# Mutating a nanobody against an anti-sigma factor antagonist

The target is an anti-sigma factor antagonist from Streptomyces sp. col6, possibly a single domain of it. Its site is mostly helical, with hydrophobic side chains bordered by polar ones.

Target sequence: MSPLKITPDETPAGPALQVIGELDYASSAALSLRTEALRLSPGQRLVVDLSGVEFCDSTGITALLAARQHAQAAGATMVLDAVPTHLIRIFTLTGLDQVFTFRPGDLA

Starting nanobody (VHH, 124 residues): QVQLVESGGGLVQAGGSLRLSCAASRRLSITDAMAWFRQAPGKEREFVAKILWYFDPTTYGDSVKGRFTISRDKGKNTVYLQMDSLKPEDTAVYYCAAGSIFRSIETEENVDYWGQGTQVTVSS

Co-folded model of the target and the binder:
């Protein structure tokens, strides 16, 4: 039984991924495989919904950074949605809040 | 496992400028952060500036904000410290530091690798 579930979706602006569970050393490869398989075009947005993320460590954050770089290489942008409060705090302390793009009005 | 080599230190008059360089012995990655610290005689080592190696966000100590600029050249695997409007109180040994973006290397206990240091002396 996998502790991480990734549910794909489509929006008018591009693909979306709903990430549920624990994003850590054991599960981060699943996110990387899903983002690498996405077909992204210039000007699209990849929305990553983190509302269901119960735990995320440095390995999980690294996978999110890699997903961002993947979207950027395709000419798209990655946007984080519904980021849990504890993860926002980590982003602020590390400066990654200035690296990631957040959906407007996405406050915990 | 990473060697850091600082250069560019020296003697400069107050109000002058100096540029420090720090070359890393191996390619740094998206999870690396680089920083400068300094230690004046009789004082504890003090955080000066930090940059997320692969990204652009920077952080500065209060005493140098607005006067010092950290930057890097990924191709040369080198981090820089541009020091403008220098004051005698900027006199110190300046150290290059490296560590993980996931630990605040603004605290010297979290630094993984140190350079040997380069002396900066600001005369009045």

Numbering is sequential along each chain and follows no antibody scheme. The nanobody's CDR1 loop initially meets target Thr62 and Leu65, CDR2 spans target Leu65, Gln69, Gly95, Gln98 and Val99, and CDR3 reaches target Ser58, Ile61 and Leu96.

All structures and outcomes here are computed, and none comes from a lab measurement. Each variant is built from, and compared with, the working design, meaning the best so far.

## 1. L52N and I101D

Binder Leu52 rests against target Gly95, and binder Ile101 against target Leu96. Replacing them with asparagine and aspartate is expected to reduce affinity. No reliable pose emerges, but burying polar groups at these nonpolar contacts is probably costly.

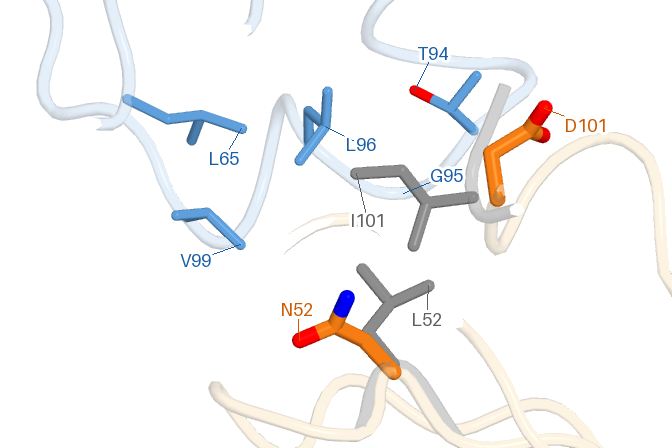
L52N and I101D are laid onto the earlier pose, old side chains gray and new ones orange, with target Leu65, Gly95 and Leu96 in blue. Dashes in these pictures mark polar contacts in a single prediction; a bond that most other predictions lack is treated as absent in the text.

## 2. L52V and P57H

This variant changes binder Leu52, next to target Gly95, and binder Pro57, which touches target Gln98 and Val99. The pair is predicted to be very harmful, and the binding position becomes uncertain. Valine may reach too little, or losing proline may loosen CDR2.

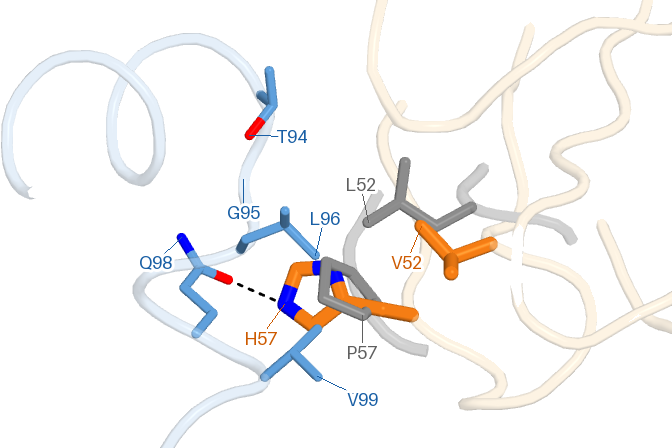
L52V and P57H appear with target Gly95, Gln98 and Val99.

## 3. F55Y and I101Y

Tyrosines replace binder Phe55, which contacts target Leu65 and Val99, and binder Ile101, which contacts target Leu96. Predicted affinity falls sharply. Without a dependable pose, one can only suspect that added hydroxyls or bulk suit this hydrophobic surface poorly.

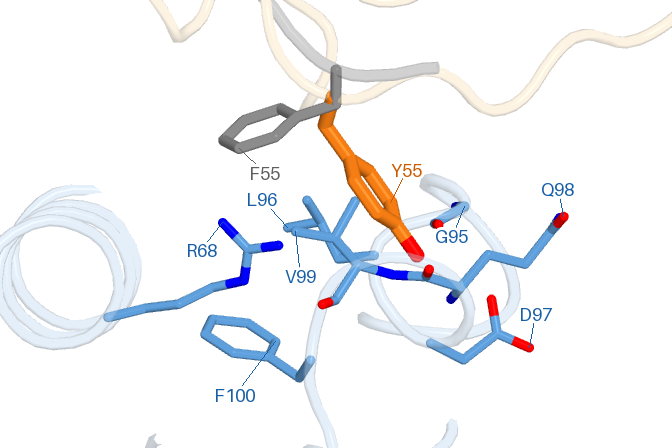
F55Y is overlaid on the earlier pose near target Arg68, Gln98 and Val99.

## 4. Y54R and P57F

Binder Tyr54 lies against target Gln69, and binder Pro57 against target Gln98 and Val99. Arginine and phenylalanine here are expected to reduce affinity greatly. The new contacts are unclear, though positive charge near target Arg68 or an altered loop shape could be responsible.

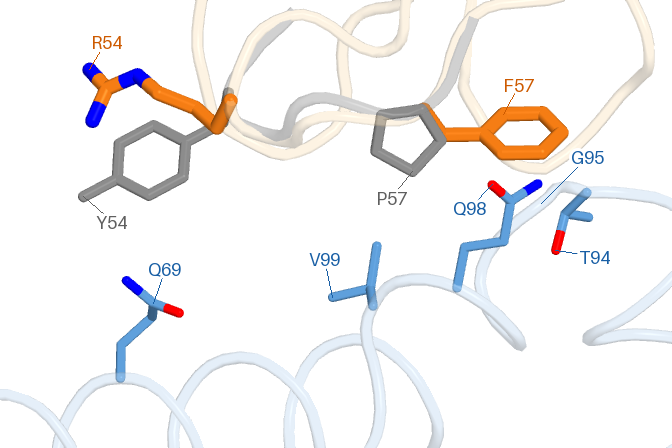
Y54R and P57F are placed on the earlier pose beside target Gln69, Gln98 and Val99.

## 5. I30A and L52G

Both mutations trim binder side chains: Ile30, on target Leu65, and Leu52, on target Gly95. The prediction is a large loss of affinity, with no well-defined pose. Removing so much hydrophobic surface likely leaves gaps.

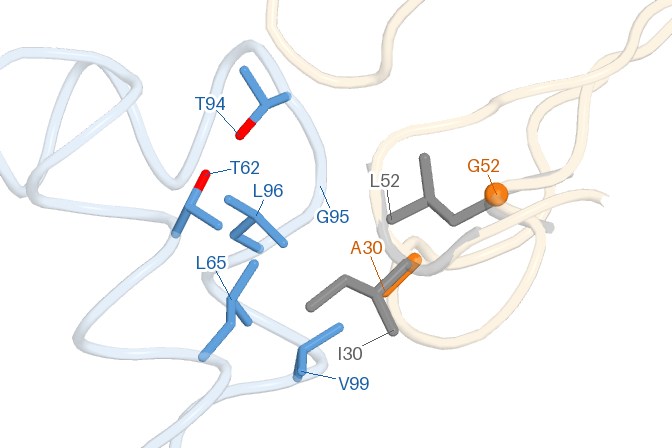
I30A and L52G are superimposed on the earlier pose with target Thr62, Leu65 and Gly95.

## 6. F55W

Binder Phe55, touching target Leu65 and Val99, becomes tryptophan. This is expected to enhance affinity, and Trp55 enters the working design.

Trp55 keeps those partners and adds target Arg68 and Gln69, while binder Ile30 gains target Ala66. The larger ring system probably covers the hydrophobic patch while reaching the carbon stems of its polar neighbours.

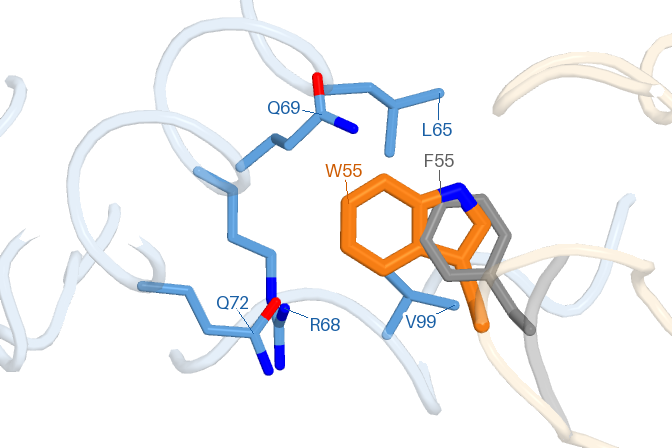
F55W is shown among target Leu65, Arg68, Gln69 and Val99.

## 7. T31L and P57F

Binder Thr31 meets target Thr62, and binder Pro57 meets target Gln98 and Val99. Larger hydrophobic residues at both positions are predicted to be strongly harmful. The nanobody cannot be placed with confidence, and either mutation might crowd the interface.

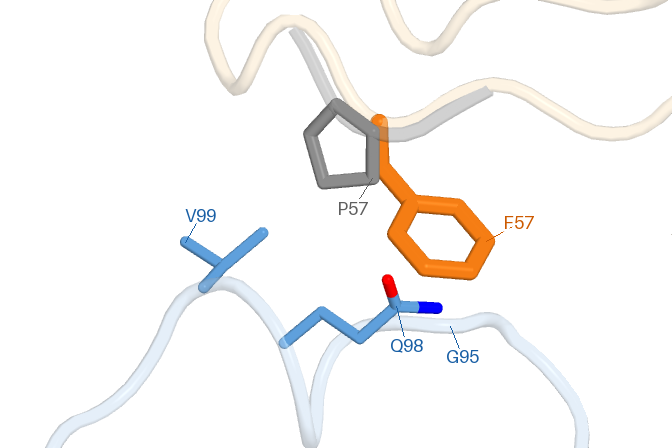
P57F is laid onto the earlier pose by target Gly95, Gln98 and Val99.

## 8. T31V

Binder Thr31, against target Thr62, trades its hydroxyl for a methyl group. That alone is expected to reduce affinity severely, and it leaves the pose unresolved. Since the two residues have similar shapes, the hydroxyl probably matters, although the modelled contacts do not show why.

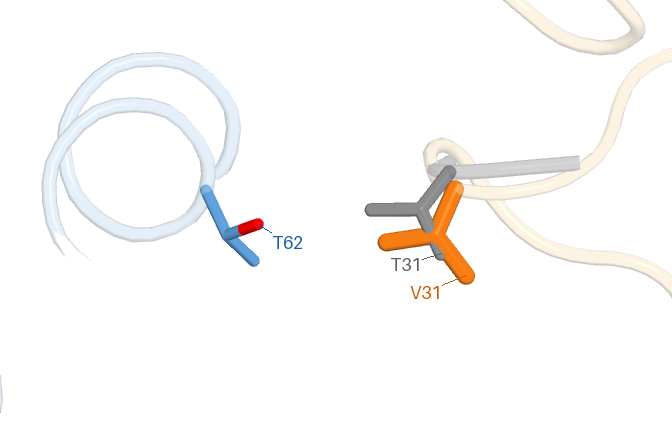
T31V is overlaid on the earlier pose next to target Thr62.

## 9. I30L and D56G

Binder Ile30 touches target Leu65 and Ala66, whereas binder Asp56 has no consistent partner. Together the mutations are predicted to be helpful, and both are carried forward.

Binder Leu30 retains target Leu65 and exchanges Ala66 for Gln69. Binder Gly56 makes no lasting contact, but may relax the turn beside Trp55 or remove an unfavorable charge. Neither mutation can be credited separately.

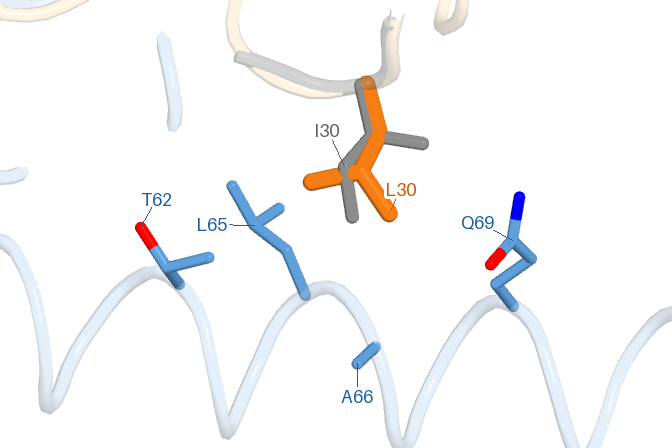
I30L appears alongside target Leu65, Ala66 and Gln69.

## 10. Y54F and W55Y

In the working design, binder Tyr54 touches and hydrogen-bonds to target Gln69, and binder Trp55 covers target Leu65, Arg68, Gln69 and Val99. Changing both rings is expected to reduce affinity greatly.

Phe54 disengages, and Tyr55 holds only target Leu65 and Val99. Binder Leu30, Thr31 and Ile101 lose target Leu65, Thr62 and Leu96, respectively. New hydrogen bonds reach the target backbone, from binder Lys50 to Leu93 and Thr94 and from binder Ser104 to Leu93, but apparently cannot offset the losses.

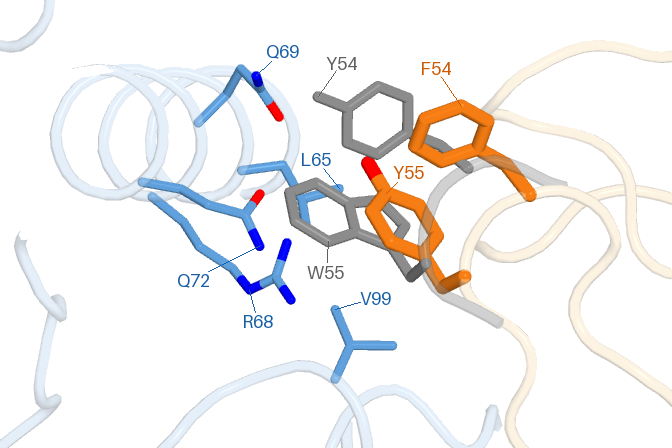
Y54F and W55Y are drawn with target Leu65, Arg68, Gln69 and Val99.

## 11. L52Y and W55F

Binder Leu52, on target Gly95, grows, while binder Trp55, on target Leu65, Arg68, Gln69 and Val99, shrinks. This combination is predicted to be very harmful and yields no trustworthy pose. It undoes the earlier tryptophan gain, and tyrosine may also be too bulky against the target loop.

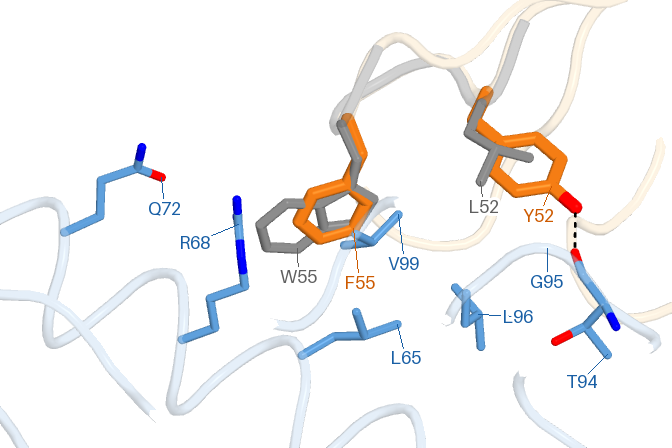
L52Y and W55F are shown near target Leu65, Arg68, Gly95 and Val99.

## 12. L30F and Y54F

Phenylalanines replace binder Leu30, which touches target Leu65 and Gln69, and binder Tyr54, which hydrogen-bonds to that same glutamine. A steep drop in affinity is predicted.

Phe30 contacts target Thr62 and Leu65, and Phe54 touches target Gln69 without the hydrogen bond. Binder Thr31 and Ile101 lose their contacts, although binder Lys50 bonds to the backbone of target Thr94. The missing hydroxyl, the bulkier CDR1 or both may shift the fit.

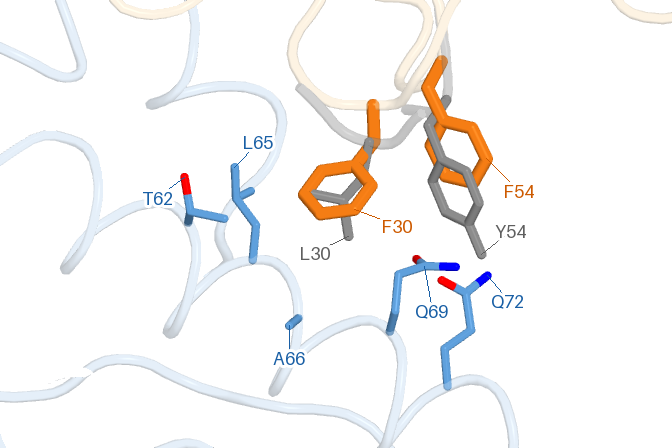
L30F and Y54F appear with target Thr62, Leu65 and Gln69.

## 13. I101L

Binder Ile101, against target Leu96, becomes its isomer leucine. The swap is predicted to be harmless but no real help, so the working design keeps isoleucine. Leu101 still meets target Leu96, suggesting that either branching pattern fits.

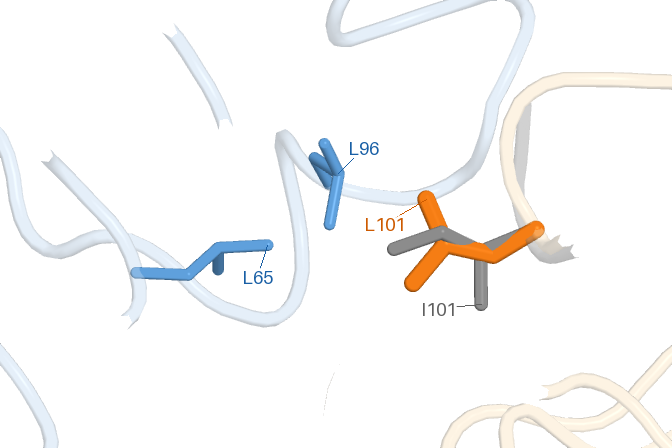
I101L is drawn beside target Leu65 and Leu96.

## 14. L52E and F102Y

Binder Leu52 sits on target Gly95, and binder Phe102 on target Ser58 and Ile61. Glutamate and tyrosine in their places are expected to reduce affinity drastically. No convincing pose results, possibly because a charge or hydroxyl would have to shed water without finding a partner.

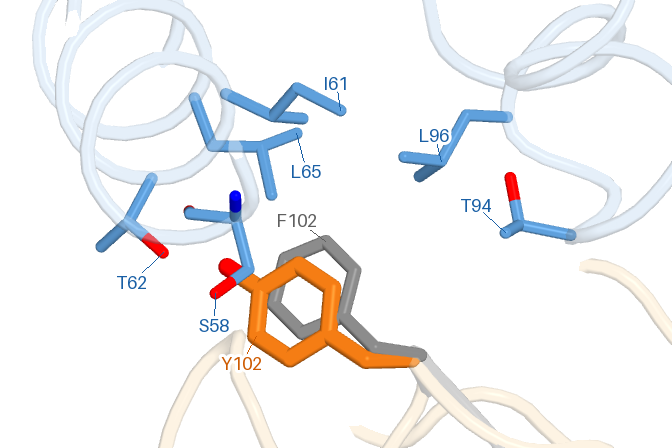
F102Y is placed on the earlier pose near target Ser58, Ile61 and Thr62.

## 15. W55L and T107D

Binder Trp55 spans target Leu65, Arg68, Gln69 and Val99, while binder Thr107 has no stable contact. The variant is predicted to be strongly harmful.

Leu55 reaches only target Leu65 and Val99, Asp107 finds no steady partner, and binder Ile101 loses target Leu96. Reduced coverage at position 55 is a plausible cause, though the new charge may contribute.

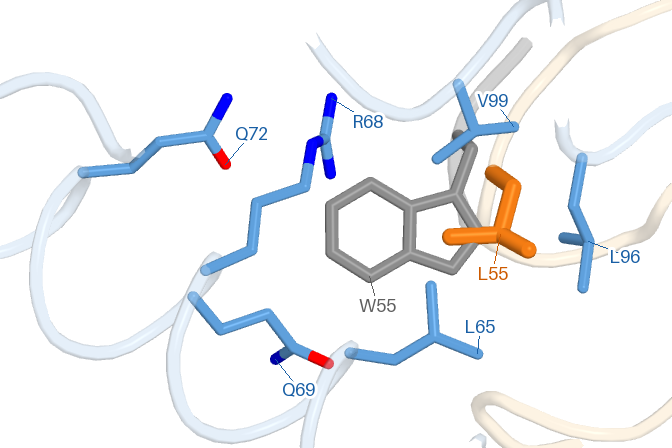
W55L is shown with target Leu65, Arg68, Gln69 and Val99.

## 16. L30I and S104Q

Binder Leu30, touching target Leu65 and Gln69, returns to isoleucine, and binder Ser104, which lacks a regular contact, becomes glutamine. The pair is expected to enhance affinity, and both mutations are kept.

Ile30 again rests on target Leu65 and Ala66. Gln104 lies against target Leu93 and hydrogen-bonds to its backbone. Glutamine's longer reach plausibly adds this anchor without disturbing the other contacts, but its effect is not isolated.

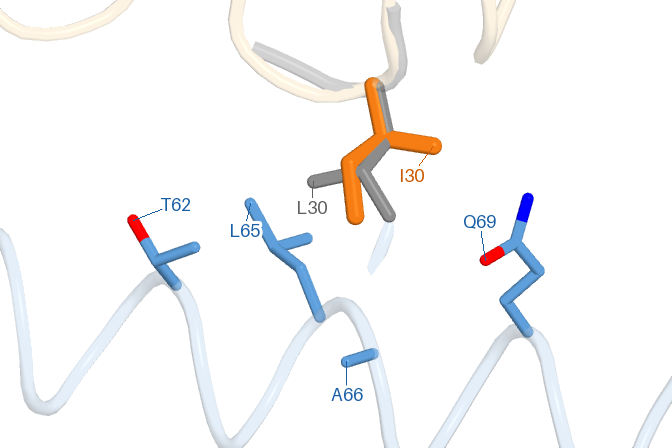
L30I appears next to target Leu65, Ala66 and Gln69.

## The resulting design

Variant 16 is the best overall, with a predicted affinity far above that of the start. Its net mutations are F55W, D56G and S104Q, and its interface is modelled with confidence.

Final sequence: QVQLVESGGGLVQAGGSLRLSCAASRRLSITDAMAWFRQAPGKEREFVAKILWYWGPTTYGDSVKGRFTISRDKGKNTVYLQMDSLKPEDTAVYYCAAGSIFRQIETEENVDYWGQGTQVTVSS

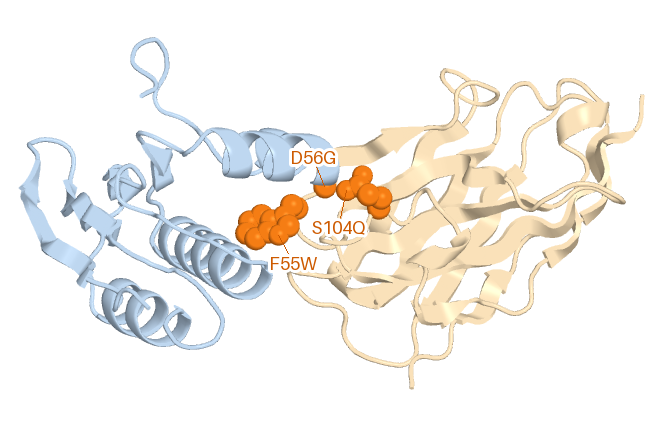
The whole final complex has the target in pale blue and the binder in pale orange, with side chains that differ from the start as orange spheres.

## What this target wants from a binder

The predictions favor a close hydrophobic fit over target Leu65, Leu96 and Val99. The clearest preference is for tryptophan at binder position 55, where it also reaches target Arg68 and Gln69. Around it, medium aliphatic side chains suit binder positions 30, 52 and 101, with isoleucine and leucine about equal at 101. Binder Pro57 covers target Gln98 and Val99, and binder Phe102 covers target Ser58 and Ile61.

At the polar edges, the favored binder residues are threonine at 31 against target Thr62, tyrosine at 54 bonding to target Gln69, and glutamine at 104 bonding to the backbone of target Leu93. Support for binder Gln104, as for Gly56, comes only from a paired change.

The predictions argue directly against valine at binder position 31. They also disfavor variants that shrink Trp55, remove the Tyr54 hydroxyl, put alanine or phenylalanine at 30, put aspartate or tyrosine at 101, or replace Leu52, Pro57 or Phe102, although paired mutations leave the individual blame uncertain. Extra hydrogen bonds appear worthwhile when the existing packing stays intact.